How do you hold on to a surface that is oily in some places and polar right next door? That is the problem posed by this subunit of cytochrome c oxidase, whose helices and loops mix leucine, valine and aromatic rings with amides and charges. A binder has to cover the greasy parts without leaving buried polar groups short of partners.

The target sequence: METQAQIELRKKVWAPPFDARFPNQNQTRNCWQNYVDYYRCQKLKGEDYAPCEYFKKVFTQLCPGFWVEQWDDQRANGAFAGKI

The starting design, a helical minibinder of 94 residues: SRMREWILSVLDLIIEEFELTGNRRGVRYAREMKSLLKTARGEDVGKWERIFELLMKIVDALLEQAESEGKREFVKRMAISLGNQLFEVMVNDN

The predicted pose of the binder on its target:
């Protein structure tokens, strides 16, 4: 059974502060956002900026691998929809 | 900022969860992350490196203590959401 702290965590995580780039935040969209944020971080901070690696660890470990492969292929072919 | 306040409130709940499960390392990681986040600015490379390192340690600890697949899926969602909001704080609240 969930504790009161677990209930409040679920509520907060499900409804984070509004981000106009991602108005609908579900797990698929959040994985996609994490993938995008890795490359955005590298673009804004440089490829050697160690904090960017958090996003790569997260999408590599916690998102389905076939989503990442699909997104990698889309980027390589110029078909990726995300703004980087 | 609202994003920083949201993250700090989530960390308070994570600390409460680790206290309930007796995970002293998890409490230490989350408290250190809170302390750093209160003062970190976008130019504080070392603080941001440590903040994201601590977040991954917290996520790993929560995954290790998760007792169901539903709990593990929630921890994954939390890791993604916290990371996204921290990134926005890092780049926008300089």
């Amino acid at each position: 059974m969930e504790t009161q702290a677990q209930i409040e965590l679920r509520k907060k995580v499900w409804a984070p502060p509004f981000d106009a780039r991602f108005p609908n935040q579900n797990q698929t969209r959040n994985c996609w956002q994490n993938y995008v944020d890795y490359y955005r971080c590298q673009k804004l901070k440089g490829e050697d900026y160690a904090p960017c690696e958090y996003f790569k660890k997260v999408f590599t470990q916690l998102c389905p691998g076939f989503w990442v492969e699909q997104w990698d292929d889309q980027r390589a072919n110029g078909a990726f929809a995300g703004k980087i | 900022s609202r994003m920083r306040e949201w993250i700090l409130s989530v960390l308070d709940l994570i600390i409460e969860e680790f206290e309930l499960t007796g995970n002293r390392r998890g409490v230490r990681y989350a408290r250190e992350m809170k302390s750093l986040l209160k003062t970190a600015r976008g130019e504080d490379v070392g603080k941001w490196e440590r903040i994201f390192e601590l977040l991954m340690k917290i996520v790993d600890a929560l995954l290790e203590q998760a007792e169901s697949e539903g709990k593990r899926e929630f921890v994954k969602r939390m890791a993604i959401s916290l990371g996204n909001q921290l990134f926005e704080v890092m780049v926008n609240d300089n």

All structures and binding outcomes here are model predictions, and experiments might show something different. Residues belong to the binder unless marked as the target's, and the starting design is the first lead.

Problem: What is the predicted effect of glycine 70 to glutamate on binding?

Solution: Neutral. Neither residue makes a lasting contact with the target from this spot in helix 4, so the new carboxylate apparently has nothing to work with. The substitution is not kept.

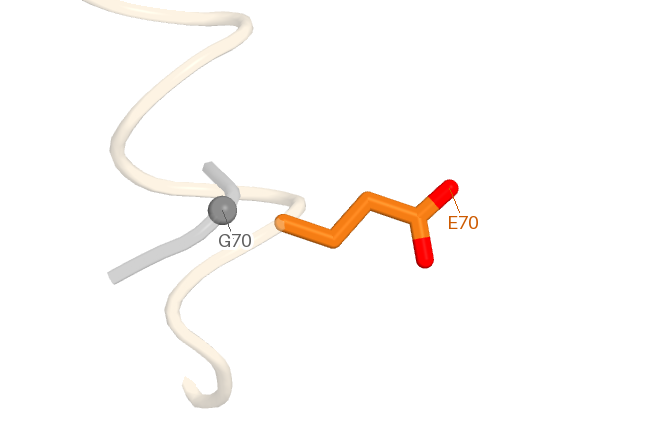
Glycine 70 to glutamate, with old side chains gray, new ones orange and target residues blue, though none is near enough to appear here. In every panel, a dashed line is a polar contact in that particular model; the text goes by what most predictions agree on, which may be fewer bonds.

Problem: Do tryptophan 6 to phenylalanine and lysine 71 to glutamate make a stronger binder?

Solution: No, it is predicted to be far weaker, with no reliable placement on the target. Trp6, in helix 1, lies against target Lys12 and hydrogen bonds to its backbone, while Lys71 only grazes target Gln6. Phenylalanine lacks the indole NH, a plausible cause, but the charge reversal could also contribute.

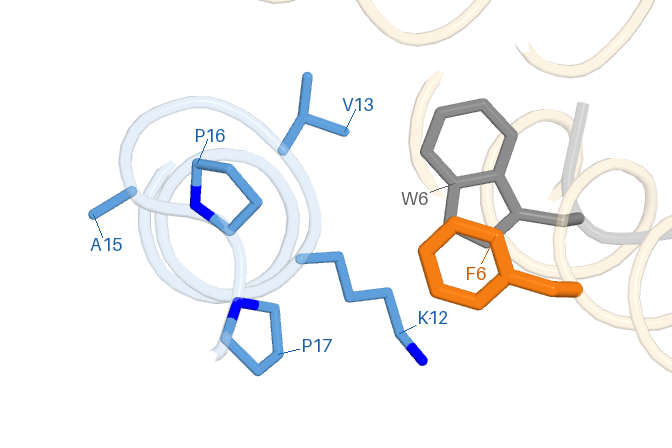
Tryptophan 6 to phenylalanine, near target Lys12, Val13 and Pro16.

Problem: With leucine 13 to histidine, glutamate 17 to leucine and glycine 83 to phenylalanine, does the design bind more or less avidly than the current lead?

Solution: Far less avidly, the model predicts, and it finds no convincing complex. In the lead, Leu13 nestles against target Glu8, Leu9 and Lys12, Glu17 hydrogen bonds to target Gln6, and Gly83 sits just off target Tyr54 and Phe55. Added polarity, a missing hydrogen bond or a crowding ring could each be responsible.

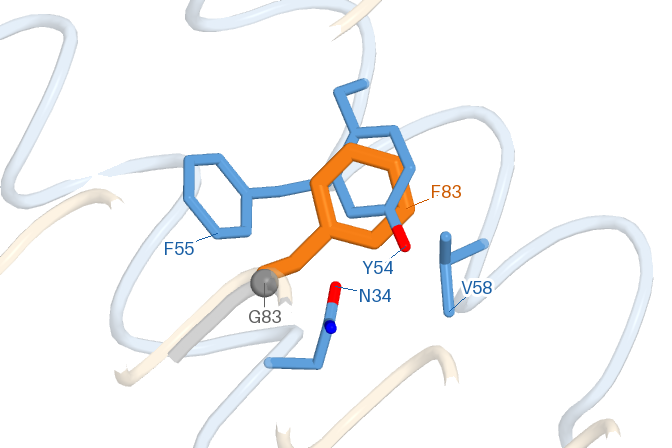
Glycine 83 to phenylalanine, overlaid on the earlier design's pose, near target Tyr54 and Phe55.

Problem: How do arginine 77 to methionine, glutamate 88 to aspartate and valine 91 to threonine affect binding?

Solution: Very negatively in the prediction, which again yields no trustworthy docking. All lie in helix 4, where Arg77 rests on target Val13 and Trp14, Glu88 forms a salt bridge with target Arg40, and Val91 brushes target Leu44 and Lys45. These contacts don't single out a culprit.

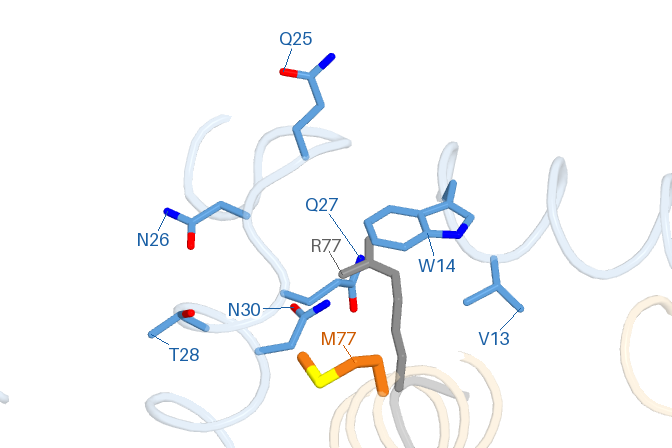
Arginine 77 to methionine, near target Val13, Trp14 and Asn30.

Problem: Is the design with valine 45 to glutamine, arginine 77 to phenylalanine and glutamate 88 to glutamine a stronger binder?

Solution: Yes, it is predicted to be stronger. Gln45 leans on target Tyr49 as valine did. Phe77 keeps target Val13 and trades target Trp14 for Gln25 and Asn30. Gln88 gives up the salt bridge but also removes a negative charge beside target Asp37. Ring packing and reduced repulsion may both help, though the credit is shared. This design becomes the current lead.

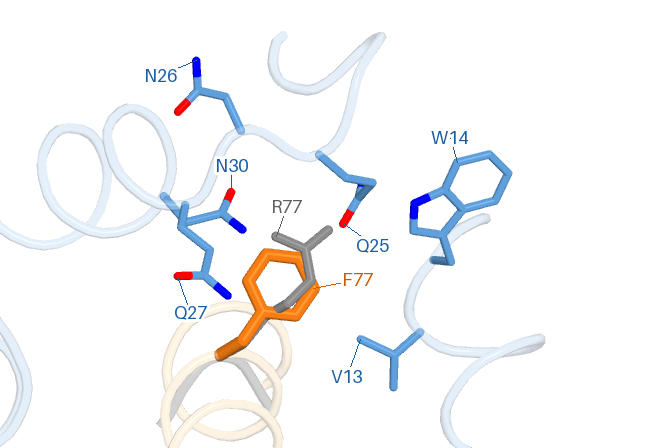
Arginine 77 to phenylalanine, with target Val13, Gln25 and Asn30.

Problem: Do leucine 20 to glutamate and glutamate 49 to isoleucine make binding more or less avid?

Solution: Far more avid, according to the model. Leu20 hardly reached target Thr3, whereas Glu20 packs against it and hydrogen bonds to it. In helix 3, Ile49 puts hydrocarbon against target Pro51, where there was an acid. Each seems better matched to its neighbor, and the backbone of Gly42 also gains a hydrogen bond to target Tyr49. Both substitutions are carried forward.

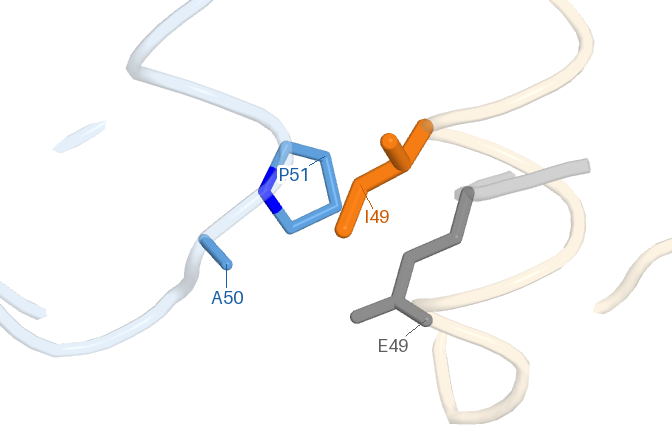
Glutamate 49 to isoleucine, beside target Ala50 and Pro51.

Problem: What does glutamate 17 to aspartate do to predicted binding?

Solution: Very little. The shorter acid keeps the hydrogen bond to target Gln6 and adds one to target Thr3, without a net gain. Either length seems to serve at this polar edge, and Glu17 stays.

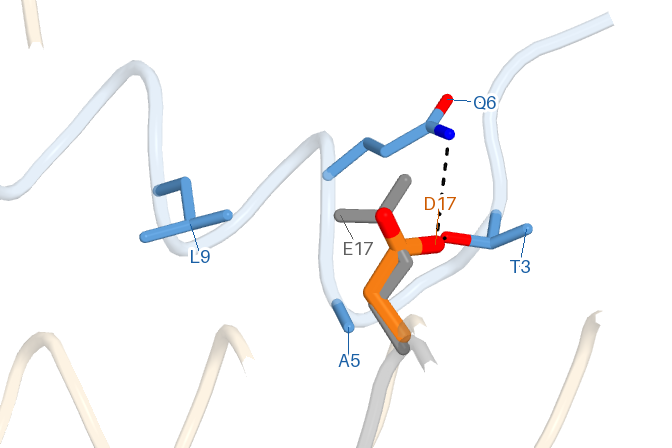
Glutamate 17 to aspartate, near target Thr3 and Gln6.

Problem: Does glutamate 73 to glutamine give a stronger binder?

Solution: No, it is expected to bind about as well. Like the acid, the amide lies on target Phe18 and hydrogen bonds with target Asn26, suggesting that shape and polarity matter more here than charge. Glu20 loses its hydrogen bond to target Thr3, and the lead is unchanged.

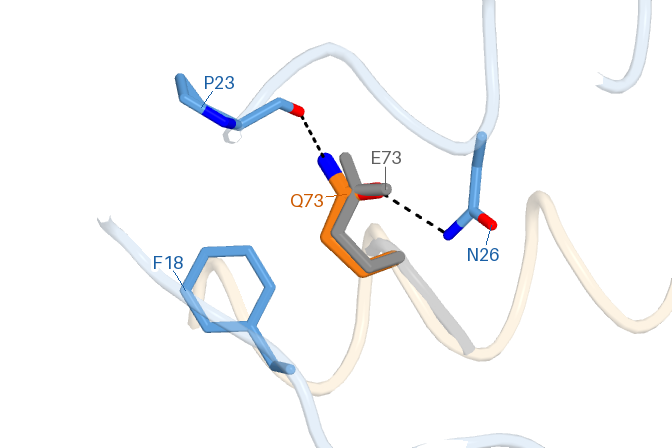
Glutamate 73 to glutamine, with target Phe18, Pro23 and Asn26.

Problem: Does a design with glycine 42 to methionine, lysine 71 to leucine and methionine 78 to lysine bind more or less avidly?

Solution: Much less avidly by prediction, with no dependable binding arrangement. In the lead, Gly42 sits in a loop and bonds to target Tyr49 through its backbone, Lys71 is peripheral, and Met78 covers target Val13. Disturbing the loop or pressing a charge against valine could be costly, but this design can't separate the causes.

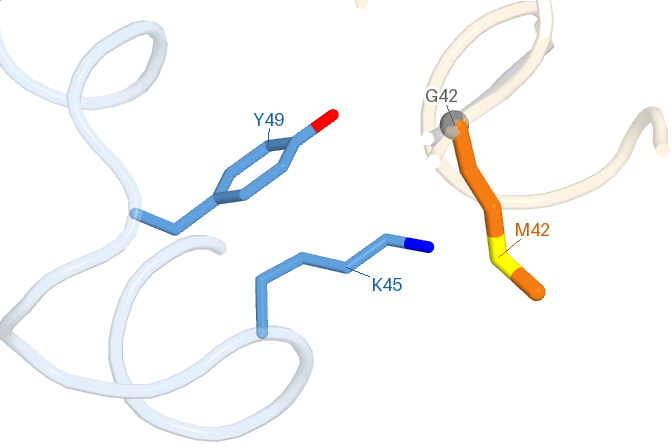
Glycine 42 to methionine, near target Lys45 and Tyr49.

Problem: What is the effect of isoleucine 14 to valine, glutamate 73 to isoleucine and methionine 78 to alanine?

Solution: Strongly negative, in the model. Position 14 skims target Leu9 either way. Ile73 still meets target Phe18 but loses the hydrogen bonding to target Asn26, and Ala78 scarcely reaches target Val13. Those losses probably add up, along with the hydrogen bonds lost at Glu20 and Gly42.

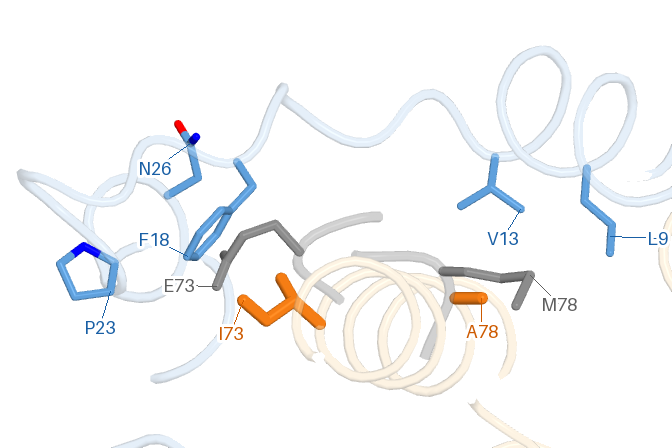
Glutamate 73 to isoleucine and methionine 78 to alanine, with target Val13, Phe18 and Asn26.

Problem: Do glutamate 16 to tryptophan, phenylalanine 74 to leucine and methionine 90 to asparagine strengthen binding?

Solution: No, the predicted binding is weaker. Trp16 gains packing on target Gln4 and Ala5. Leu74 keeps target Leu9 and Arg10 and picks up Gln6, but lets go of target Val13 and Ala15. Asn90 swaps packing on target Tyr49 and Pro51 for hydrogen bonds to target Lys45 and Tyr49. The new contacts apparently don't repay the lost hydrophobic cover.

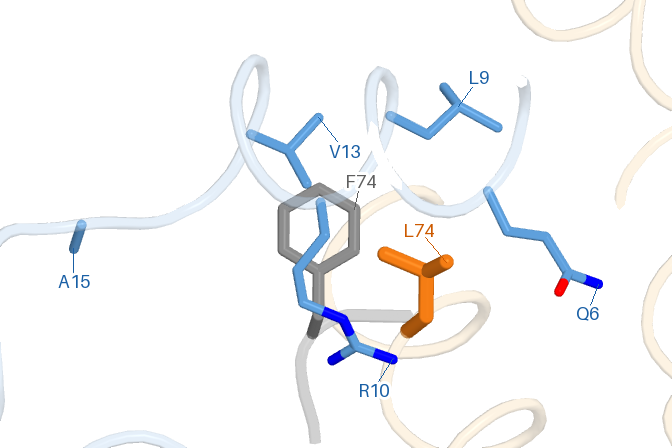
Phenylalanine 74 to leucine, among target Leu9, Arg10, Val13 and Ala15.

Problem: With phenylalanine 74 to isoleucine and methionine 90 to valine, is binding more or less avid?

Solution: Far less avid in the prediction. Ile74 also falls short of target Val13 and Ala15, while Val90 leaves target Tyr49 and Pro51 and only grazes target Lys45. The binder shifts on the target as well. Both replacements are hydrophobic, so reach and shape seem to count as much as greasiness.

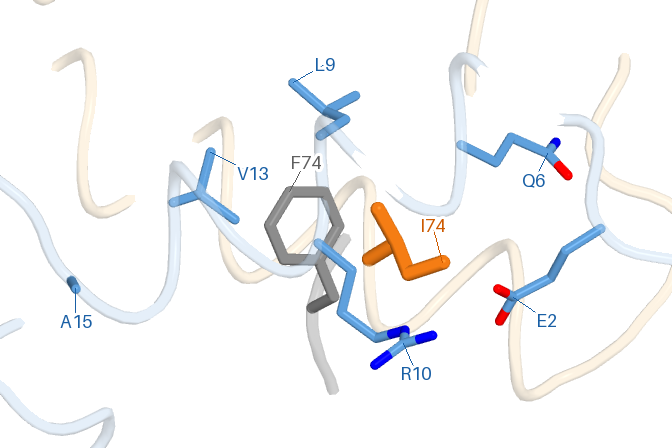
Phenylalanine 74 to isoleucine, among target Leu9, Arg10, Val13 and Ala15.

Problem: What effect does glycine 42 to phenylalanine have on binding?

Solution: A large negative one is predicted. The backbone hydrogen bond to target Tyr49 disappears, Met90 comes off target Pro51, and the new ring gains just a glancing touch on target Lys45. Glycine can adopt backbone angles that other residues resist, and this loop may depend on that.

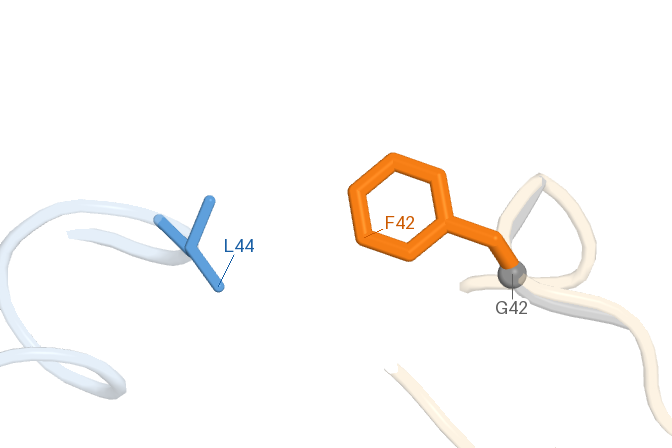
Glycine 42 to phenylalanine, with the old binder overlaid on the new pose, near target Leu44.

Problem: Is the isoleucine 80 to serine design a stronger binder?

Solution: Yes, the model expects it to be stronger. Ile80, in helix 4, presses hydrocarbon against the polar target residues Arg29, Asn30 and Gln33. Serine hydrogen bonds to target Asn30, and the backbone of Lys76 now does too. A small hydroxyl probably suits this patch better and lets the helix settle. Ser80 joins the current lead.

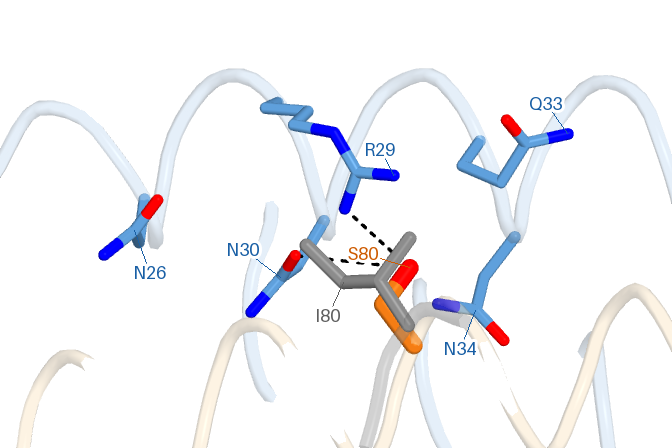
Isoleucine 80 to serine, facing target Arg29, Asn30 and Gln33.

Problem: Does glycine 70 to glutamate, made on the current lead, give more or less avid binding?

Solution: More avid, as modelled. Gly70 now sits at the fringe of target Arg10 and Phe18, and glutamate reaches far enough to pack on that ring. The same substitution was neutral in the starting design, so the intervening changes seem to have brought a partner within range. It is carried forward.

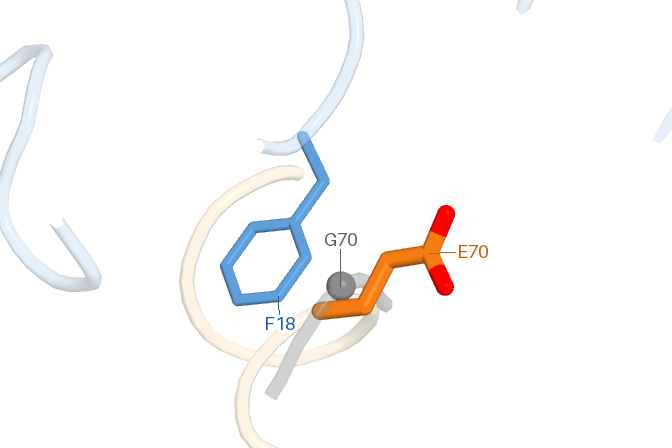
Glycine 70 to glutamate, beside target Phe18.

Problem: What is the predicted effect of glutamate 17 to tyrosine?

Solution: Negative. Tyrosine rests against target Thr3 and Gln6 but drops the hydrogen bonds that Glu17 makes to them in this lead. Ser9, Val10 and Leu13 also lose their packing on target Lys12, so the ring may be nudging helix 1 away. Glu17 is retained.

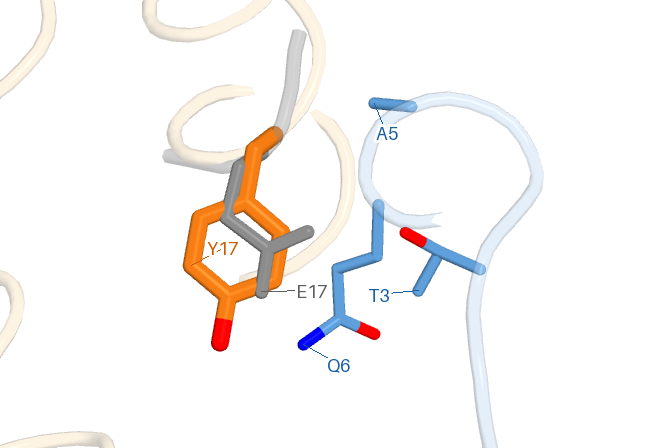
Glutamate 17 to tyrosine, near target Thr3, Ala5 and Gln6.

Problem: Does glycine 42 to valine make a stronger binder?

Solution: No, a weaker one is predicted. As with phenylalanine, the backbone hydrogen bond to target Tyr49 goes, and nearby Gln45 and Trp48 lose hold of target Pro51. Even a modest side chain appears to upset this loop, so Gly42 stays.

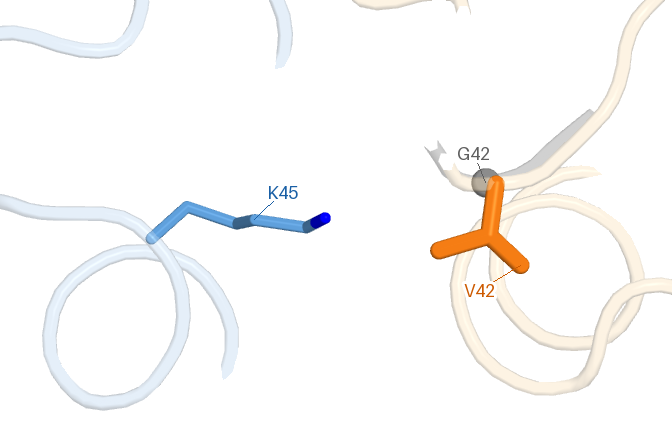
Glycine 42 to valine, with the old binder overlaid on the new pose, near target Lys45.

The best design overall carries Glu20, Gln45, Ile49, Glu70, Phe77, Ser80 and Gln88. It is predicted to bind far better than the start, through a confidently modelled interface.

Its sequence: SRMREWILSVLDLIIEEFEETGNRRGVRYAREMKSLLKTARGEDQGKWIRIFELLMKIVDALLEQAESEEKREFVKFMASSLGNQLFQVMVNDN

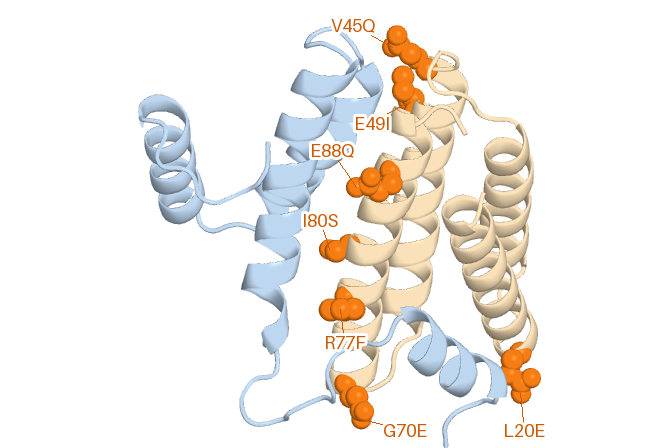
The final complex, target pale blue and binder pale orange, with side chains that differ from the start as orange spheres.

So what does this target want? The predictions favor large hydrophobic side chains over the target's Leu9, Val13 and Ala15, supplied by Phe74, Phe77 and Met78, with Leu13 and Trp6 alongside at target Lys12. They favor similar cover across the target's Tyr49, Pro51, Tyr54 and Phe55, from Ile49, Phe52, Phe87 and Met90. Much of this evidence comes from combined substitutions, so it is firmer for patches than for single residues.

At the polar spots, the predictions favor hydrogen bond partners: an acid of either length at 17 for target Thr3 and Gln6, glutamate or glutamine at 73 for target Asn26, and a small hydroxyl at 80, which in the final model touches target Asn30 and bonds to target Asn34. Glutamate also fits at 20 and, in the later design, at 70 against target Phe18. The changes to avoid, on these predictions, are replacing Gly42, shrinking the hydrophobic side chains at 74, 78 and 90, and putting bulky, greasy groups where the target offers hydrogen bonds.